Editing a nanobody against a Thermus methyltransferase

The target was malonyl-[acyl-carrier protein] O-methyltransferase from Thermus: MGEEMASALLRAAYAYDRLRAYPPEVAGRIATAIGHAVAARGEEPVLLELGVGTGRIALPLIARGYRYLALDCDPAMLEVFQKKAAGVMRKVRLLLADAREIPLPDESVHGVIAVHLWHLLPDWPKALAEALRVLKPSGVLLEGWERVEAEPECRLQERWRELVAEEGVLVERGLHGRRMAEVEEALRRLGLRPRTREVVAWREERTPREALEALAYRLYSFTKGVPEEAHARAMERLWAWAEAELGDLDRPFSVEKRFFLRSTRLS

The starting nanobody, numbered sequentially along its chain, was: EVQLVESGGGQVETGGSLRLSCQASGSIDSADSIAWFRQRPGKEREFVATIIIDLDRITYGSSVKGRFTISRDNAKSTVYLQMNSLKPEDTAVYYCYAFSFLGGSWGQGTQVTVSS

The two are predicted to dock like this:
Amino acid sequence: MGEEMASALLRAAYAYDRLRAYPPEVAGRIATAIGHAVAARGEEPVLLELGVGTGRIALPLIARGYRYLALDCDPAMLEVFQKKAAGVMRKVRLLLADAREIPLPDESVHGVIAVHLWHLLPDWPKALAEALRVLKPSGVLLEGWERVEAEPECRLQERWRELVAEEGVLVERGLHGRRMAEVEEALRRLGLRPRTREVVAWREERTPREALEALAYRLYSFTKGVPEEAHARAMERLWAWAEAELGDLDRPFSVEKRFFLRSTRLS
Amino acid sequence: EVQLVESGGGQVETGGSLRLSCQASGSIDSADSIAWFRQRPGKEREFVATIIIDLDRITYGSSVKGRFTISRDNAKSTVYLQMNSLKPEDTAVYYCYAFSFLGGSWGQGTQVTVSS
Repeated sequence: MGEEMASALLRAAYAYDRLRAYPPEVAGRIATAIGHAVAARGEEPVLLELGVGTGRIALPLIARGYRYLALDCDPAMLEVFQKKAAGVMRKVRLLLADAREIPLPDESVHGVIAVHLWHLLPDWPKALAEALRVLKPSGVLLEGWERVEAEPECRLQERWRELVAEEGVLVERGLHGRRMAEVEEALRRLGLRPRTREVVAWREERTPREALEALAYRLYSFTKGVPEEAHARAMERLWAWAEAELGDLDRPFSVEKRFFLRSTRLS
Repeated sequence: EVQLVESGGGQVETGGSLRLSCQASGSIDSADSIAWFRQRPGKEREFVATIIIDLDRITYGSSVKGRFTISRDNAKSTVYLQMNSLKPEDTAVYYCYAFSFLGGSWGQGTQVTVSS
């Protein structure tokens, strides 16, 4: 019984890893941007990532020699990350913990990295306060997020939301954007100066089948709050709708992605 | 490979206390961390508390901090979760989890029910 549930959780984490991975050039560009923001001349920088997941941000940085504290409260994500980092664990410490209570001393890290984190946390001000607490006075908070533009995928996600609403479940729109703005406002109220830039833009190809599978496997955070039975019924109807409206589910479409980094230095 | 057995679950009234135990088949010093998770009815499994063994540091989920205390007894290869000021929303199956360089191990869970 416990082994079956553990296996399912691990399979979901591997699926997440495969579907959310960055192309190597993109991962490298993101790591370079983060490295430039962390200017710890004369010291070996220590980076903390909140919500490290399977390591798509962390692994390129670790390969570049950064000392890395990898925090996540989802043990399946950390298990996948650990396997991917096996050859470089010398520079890595894994922390199974909640970002709202970071198990590190005050002023102990040079950079705190949060990618796609704040919208997952109802009590995000506590997590932000913890991130600022563990940063050294000369440290930097680094927040990352993606924008994705893909007409067929947007239509699928919109239809999915309508279908789950017919099951009595309302999935909030725009939460990520509102949360990022709220965090920026909080940082400015503290007298800090967050600065945002686009780090990299790239194109990928996906099929409608792949987009449907990502929803079916519940790989996006916005799918997590939907009861399993309601989601399953919505997905059955979504597949039928997609065949009728999109035609060939294996015909690729272009997905434009952009990654943004917001840097906030404490001093 | 560490095997974990939870015990100490049961029914308790709001405001009451329970202590859960997680007994490991081997030394808990071989783990990187030992943690408690819970799954409330209709919800996903959520983090409750952890001991990071080699750092000797303890941290909690925000919903239980101040009410729950995690501790260990290395001689008995046991980790405890002391739960005070229990609320109906603490009703869940509580799971022990051990994480090491060999991967993770889950216990089978123990039911905690908090009545009004």

All structures and binding outcomes here were computed predictions, and none was measured.

The first variant, T59K in the binder's CDR2, scored far below the starting design, which remained the baseline. T59 had rested against target A97, E101 and P103, hydrogen bonding to both the backbone and side chain of E101. Lysine might seem a natural partner for that glutamate, but the variant could not be placed on the target reliably. A long, flexible side chain probably could not replace threonine's close-range bonds.

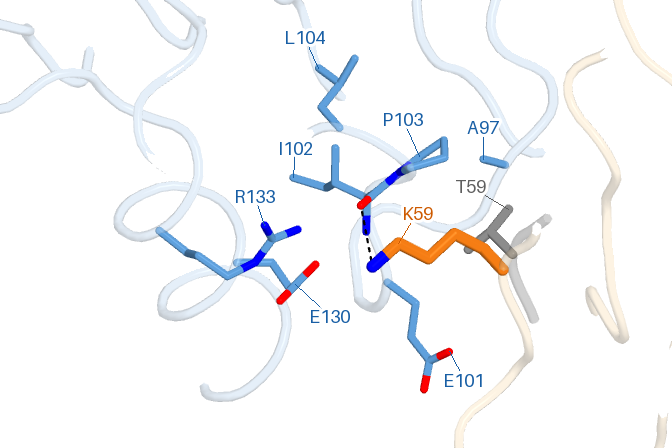
Binder edit T59K, with the old side chain in gray, the new one in orange and target residues including A97, E101 and P103 in blue. Throughout, dashed lines are the polar contacts of just the one model drawn; the description keeps to bonds found in a majority of the models.

With G103A and G104E together in CDR3, predicted affinity was much lower. Binder G103 had brushed target E79 and Q82, while the G104 backbone had hydrogen bonded to E79. No dependable bound structure emerged. The new glutamate may have repelled E79, or either side chain may have crowded the target helix, but the two effects could not be separated.

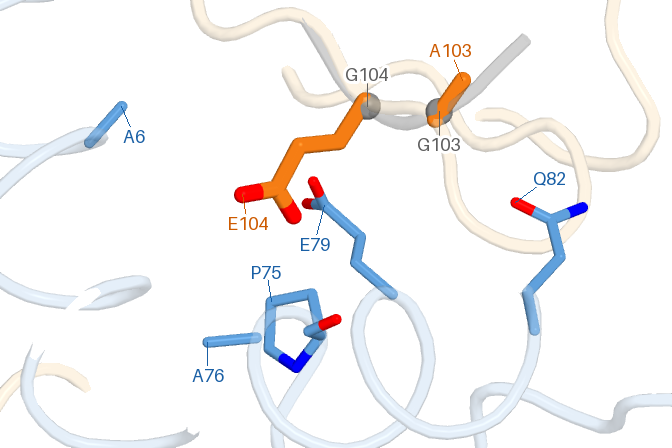
G103A and G104E, overlaid on the baseline's pose, near target P75, E79 and Q82.

T59L made the modelled interaction much weaker. Leucine could offer a nonpolar surface to target A97 and P103, but it had no hydroxyl for E101, and the binder's placement became uncertain. Together with the lysine result, this suggested that threonine's small size, its hydrogen bonding, or both mattered.

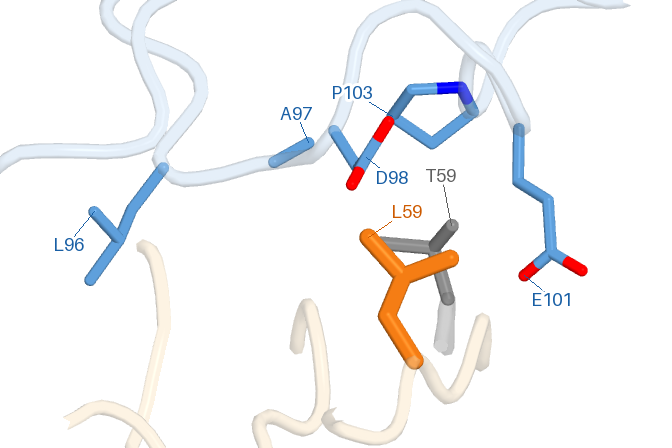
T59L beside target A97, E101 and P103.

Pairing L55E with T59Y in CDR2 sent computed binding sharply down. Binder L55 had lain against target R93, so a glutamate there could in principle have formed a salt bridge, but no trustworthy complex was predicted. Tyrosine may have been too bulky for the space beside target E101, although either edit could have caused the loss.

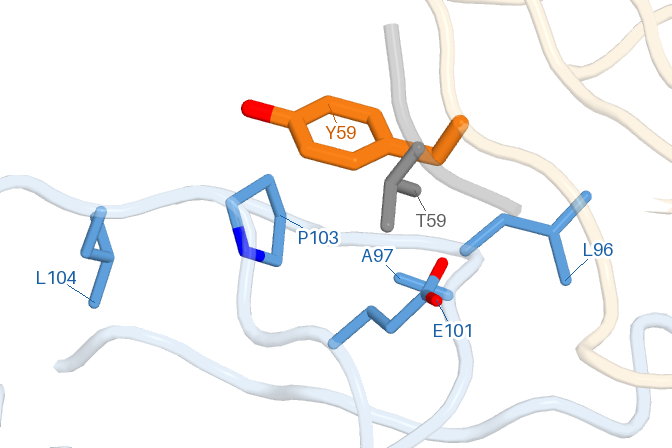
T59Y with target L96, A97, E101 and P103.

R57Y, also in CDR2, gave a better predicted binder and became the baseline. The arginine had contacted target P103 and P105, whereas the tyrosine settled against I102 and P103. Aromatic rings often sit well on proline, which may explain the gain. Other contacts shifted too. The backbones of binder F101 and G103 gained hydrogen bonds to target Q82, while binder G104 lost its bond to E79, and binder F47 and T59 drew away from target A97.

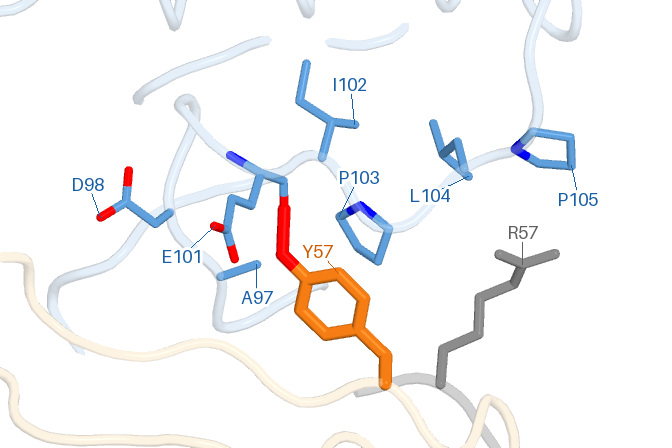
R57Y alongside target I102, P103 and P105.

The CDR3 edit S100G scored below this new baseline and was dropped. Serine and glycine made the same backbone hydrogen bond to target Q82, so the contacts did not explain the difference. Glycine may simply have left the loop too flexible.

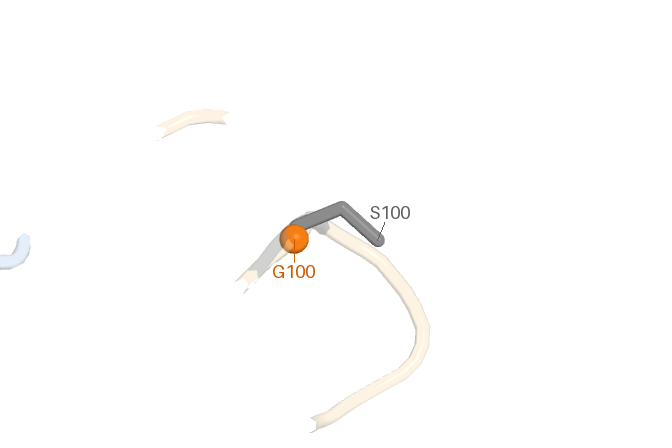
S100G in the binder, with no target residue near enough to be drawn.

Predicted affinity was higher with I52F in CDR2, and the edit was carried forward. Isoleucine had reached only target P103, while phenylalanine spanned both P103 and L95 on the nearby strand. The larger ring appeared to cover this nonpolar patch more fully. Binder F47 and T59 also regained contact with target A97, though T59 stopped leaning on target E101 and binder F101 lost its bond to Q82.

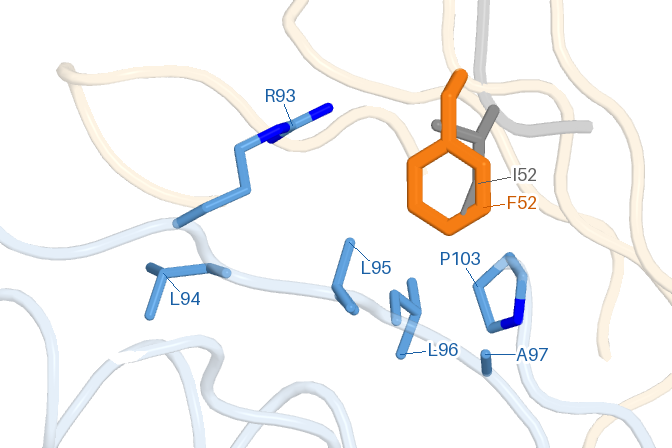
I52F next to target L95, L96 and P103.

Combining F52M and Y57V produced a far poorer predicted binder. In the baseline both rings met target P103, and F52 also met L95. Without them, the prediction found no reliable arrangement. Flexible methionine and short valine probably supplied less flat surface, though this variant could not show which edit mattered more.

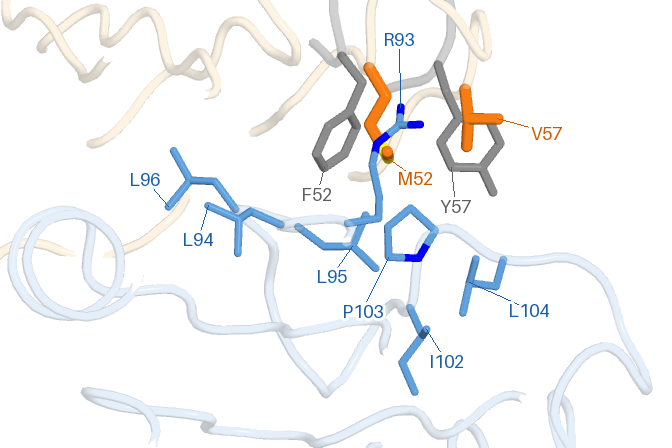
F52M and Y57V around target L95, I102 and P103.

Computed binding went down steeply with Y97I and G104K in CDR3. Binder Y97 had nestled against target P75 and L96 and hydrogen bonded to E79, which binder G104 only grazed. The variant's position on the target was unresolved. Isoleucine lacked both the ring and the hydroxyl, a plausible cost, but the lysine may also have disturbed the loop despite its charge complementing E79.

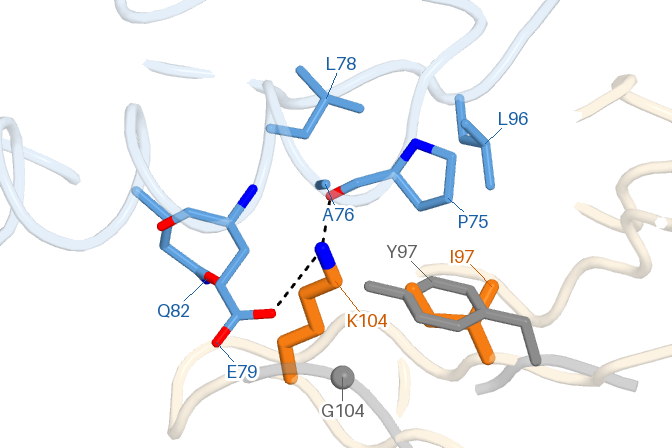
Y97I and G104K facing target P75, E79 and L96.

L55D on its own scored far below the baseline. Binder L55 was by then only lightly in touch with target R93, so its contacts gave little warning, yet the aspartate variant had no convincing bound structure. Binder D54 had paired with R93 from the start, and a second acid next door may have repelled D54 or reshaped CDR2. That reading would also fit the earlier variant containing L55E.

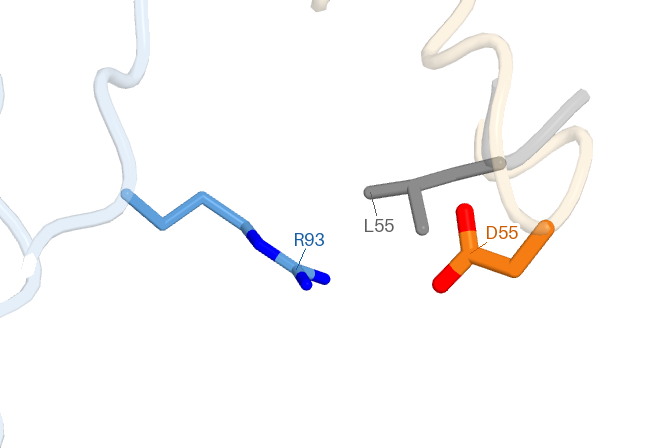
L55D near target R93.

The modelled interaction got much weaker with S33F in CDR1. Serine had only skimmed target L96, and phenylalanine made fuller contact with it. However, binder F47 lost target C73, and binder F99 lost target L78. The large ring may have propped the surfaces apart, gaining a local contact at the expense of the wider fit.

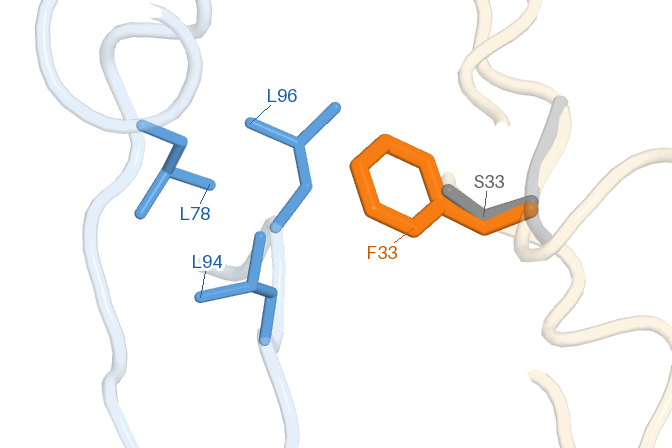
S33F with target L78, L94 and L96.

For G103Q in CDR3, predicted affinity was far lower. Glycine had made marginal contact with target Q82, and glutamine made equally faint contact with E79 and Q82. Elsewhere, binder R45 gained contact with target L9 and a salt bridge to D74, and binder L55 closed onto target R93. These additions did not account for the drop. The loop may have needed a backbone shape that glycine adopts more easily.

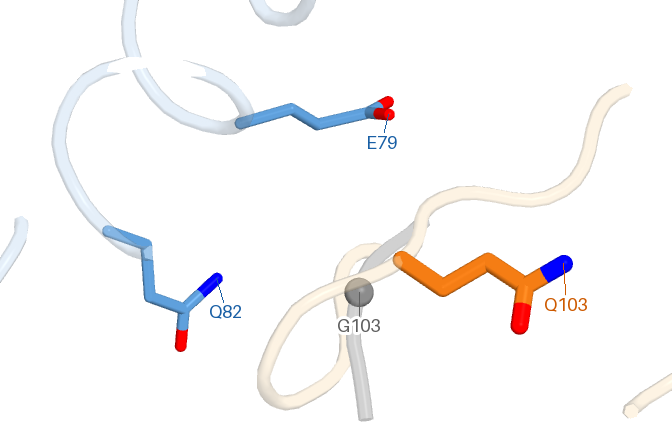
G103Q beside target E79 and Q82.

Y57L was a much poorer predicted binder. Tyrosine had lain on target P103, while the leucine variant could not be positioned with confidence, so hydrophobicity alone seemed insufficient. Tyrosine and the original arginine both had a long reach and a flat group, features missing from leucine and from the valine tried earlier.

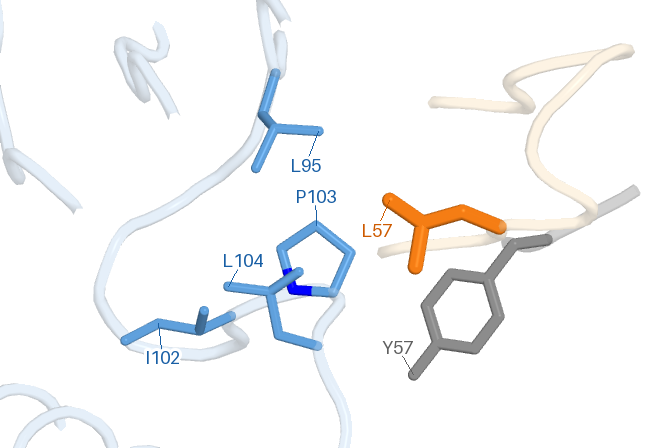
Y57L, superimposed on the baseline's pose, near target L95, I102 and P103.

With F99L and F101R together in CDR3, computed binding went up, and both edits were kept. Binder F99 had contacted target L78, E79, Q82 and L94, whereas leucine retained only L94. Binder position 101 stayed peripheral, with phenylalanine grazing target Q82 and arginine grazing Q82 and M89. Meanwhile, binder A35 and L55 came to rest on target L96 and R93 respectively, and the backbone bond from binder G104 to E79 returned. A smaller residue at 99 may have let the binder seat more closely, but neither edit was tested alone.

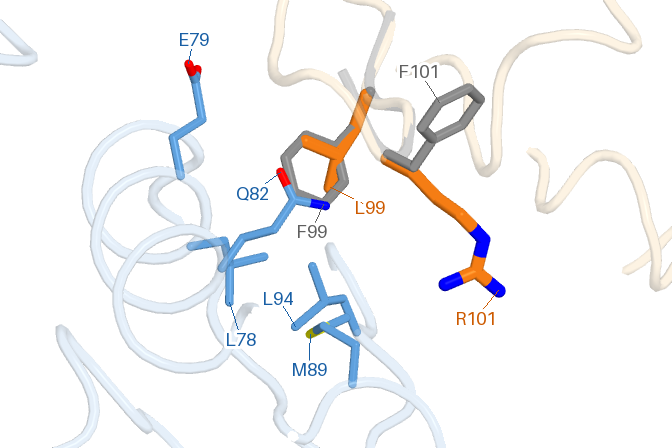
F99L and F101R among target L78, Q82, M89 and L94.

The best design carried I52F, R57Y, F99L and F101R, scored far above the start and had a confidently predicted interface: EVQLVESGGGQVETGGSLRLSCQASGSIDSADSIAWFRQRPGKEREFVATIFIDLDYITYGSSVKGRFTISRDNAKSTVYLQMNSLKPEDTAVYYCYALSRLGGSWGQGTQVTVSS

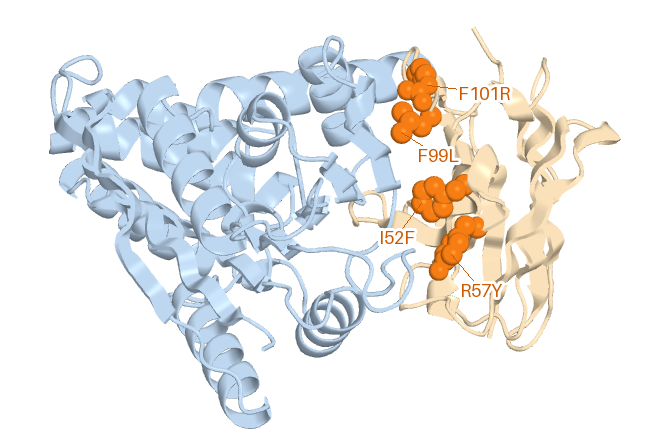
The whole final complex, with the target in pale blue, the binder in pale orange and the side chains changed by I52F, R57Y, F99L and F101R as orange spheres.

Against this target, the predictions favored aromatic side chains at binder positions 52 and 57, covering target L95 and P103, and a small hydrogen-bonding threonine at 59 beside target E101. In CDR3 they favored keeping Y97 against target P75, E79 and L96, along with the L99 and R101 pair and backbone bonds from binder S100 and G104 to target Q82 and E79. The binder's framework aromatics F37, F47 and W106 also carried the interface, as did salt bridges from binder D54 and K65 to target R93 and E101, though none was tested by an edit.

The predictions argued against larger residues at binder 59, leucine at 57, aspartate in place of the nonpolar L55, a bulky ring at 33 and glycine at 100. They supported leaving binder 103 and 104 as glycines, although 104 was only ever changed alongside another position. Placing an opposite charge near target E79, R93 or E101 never raised predicted affinity in the variants tried, and a close fit appeared to count for more.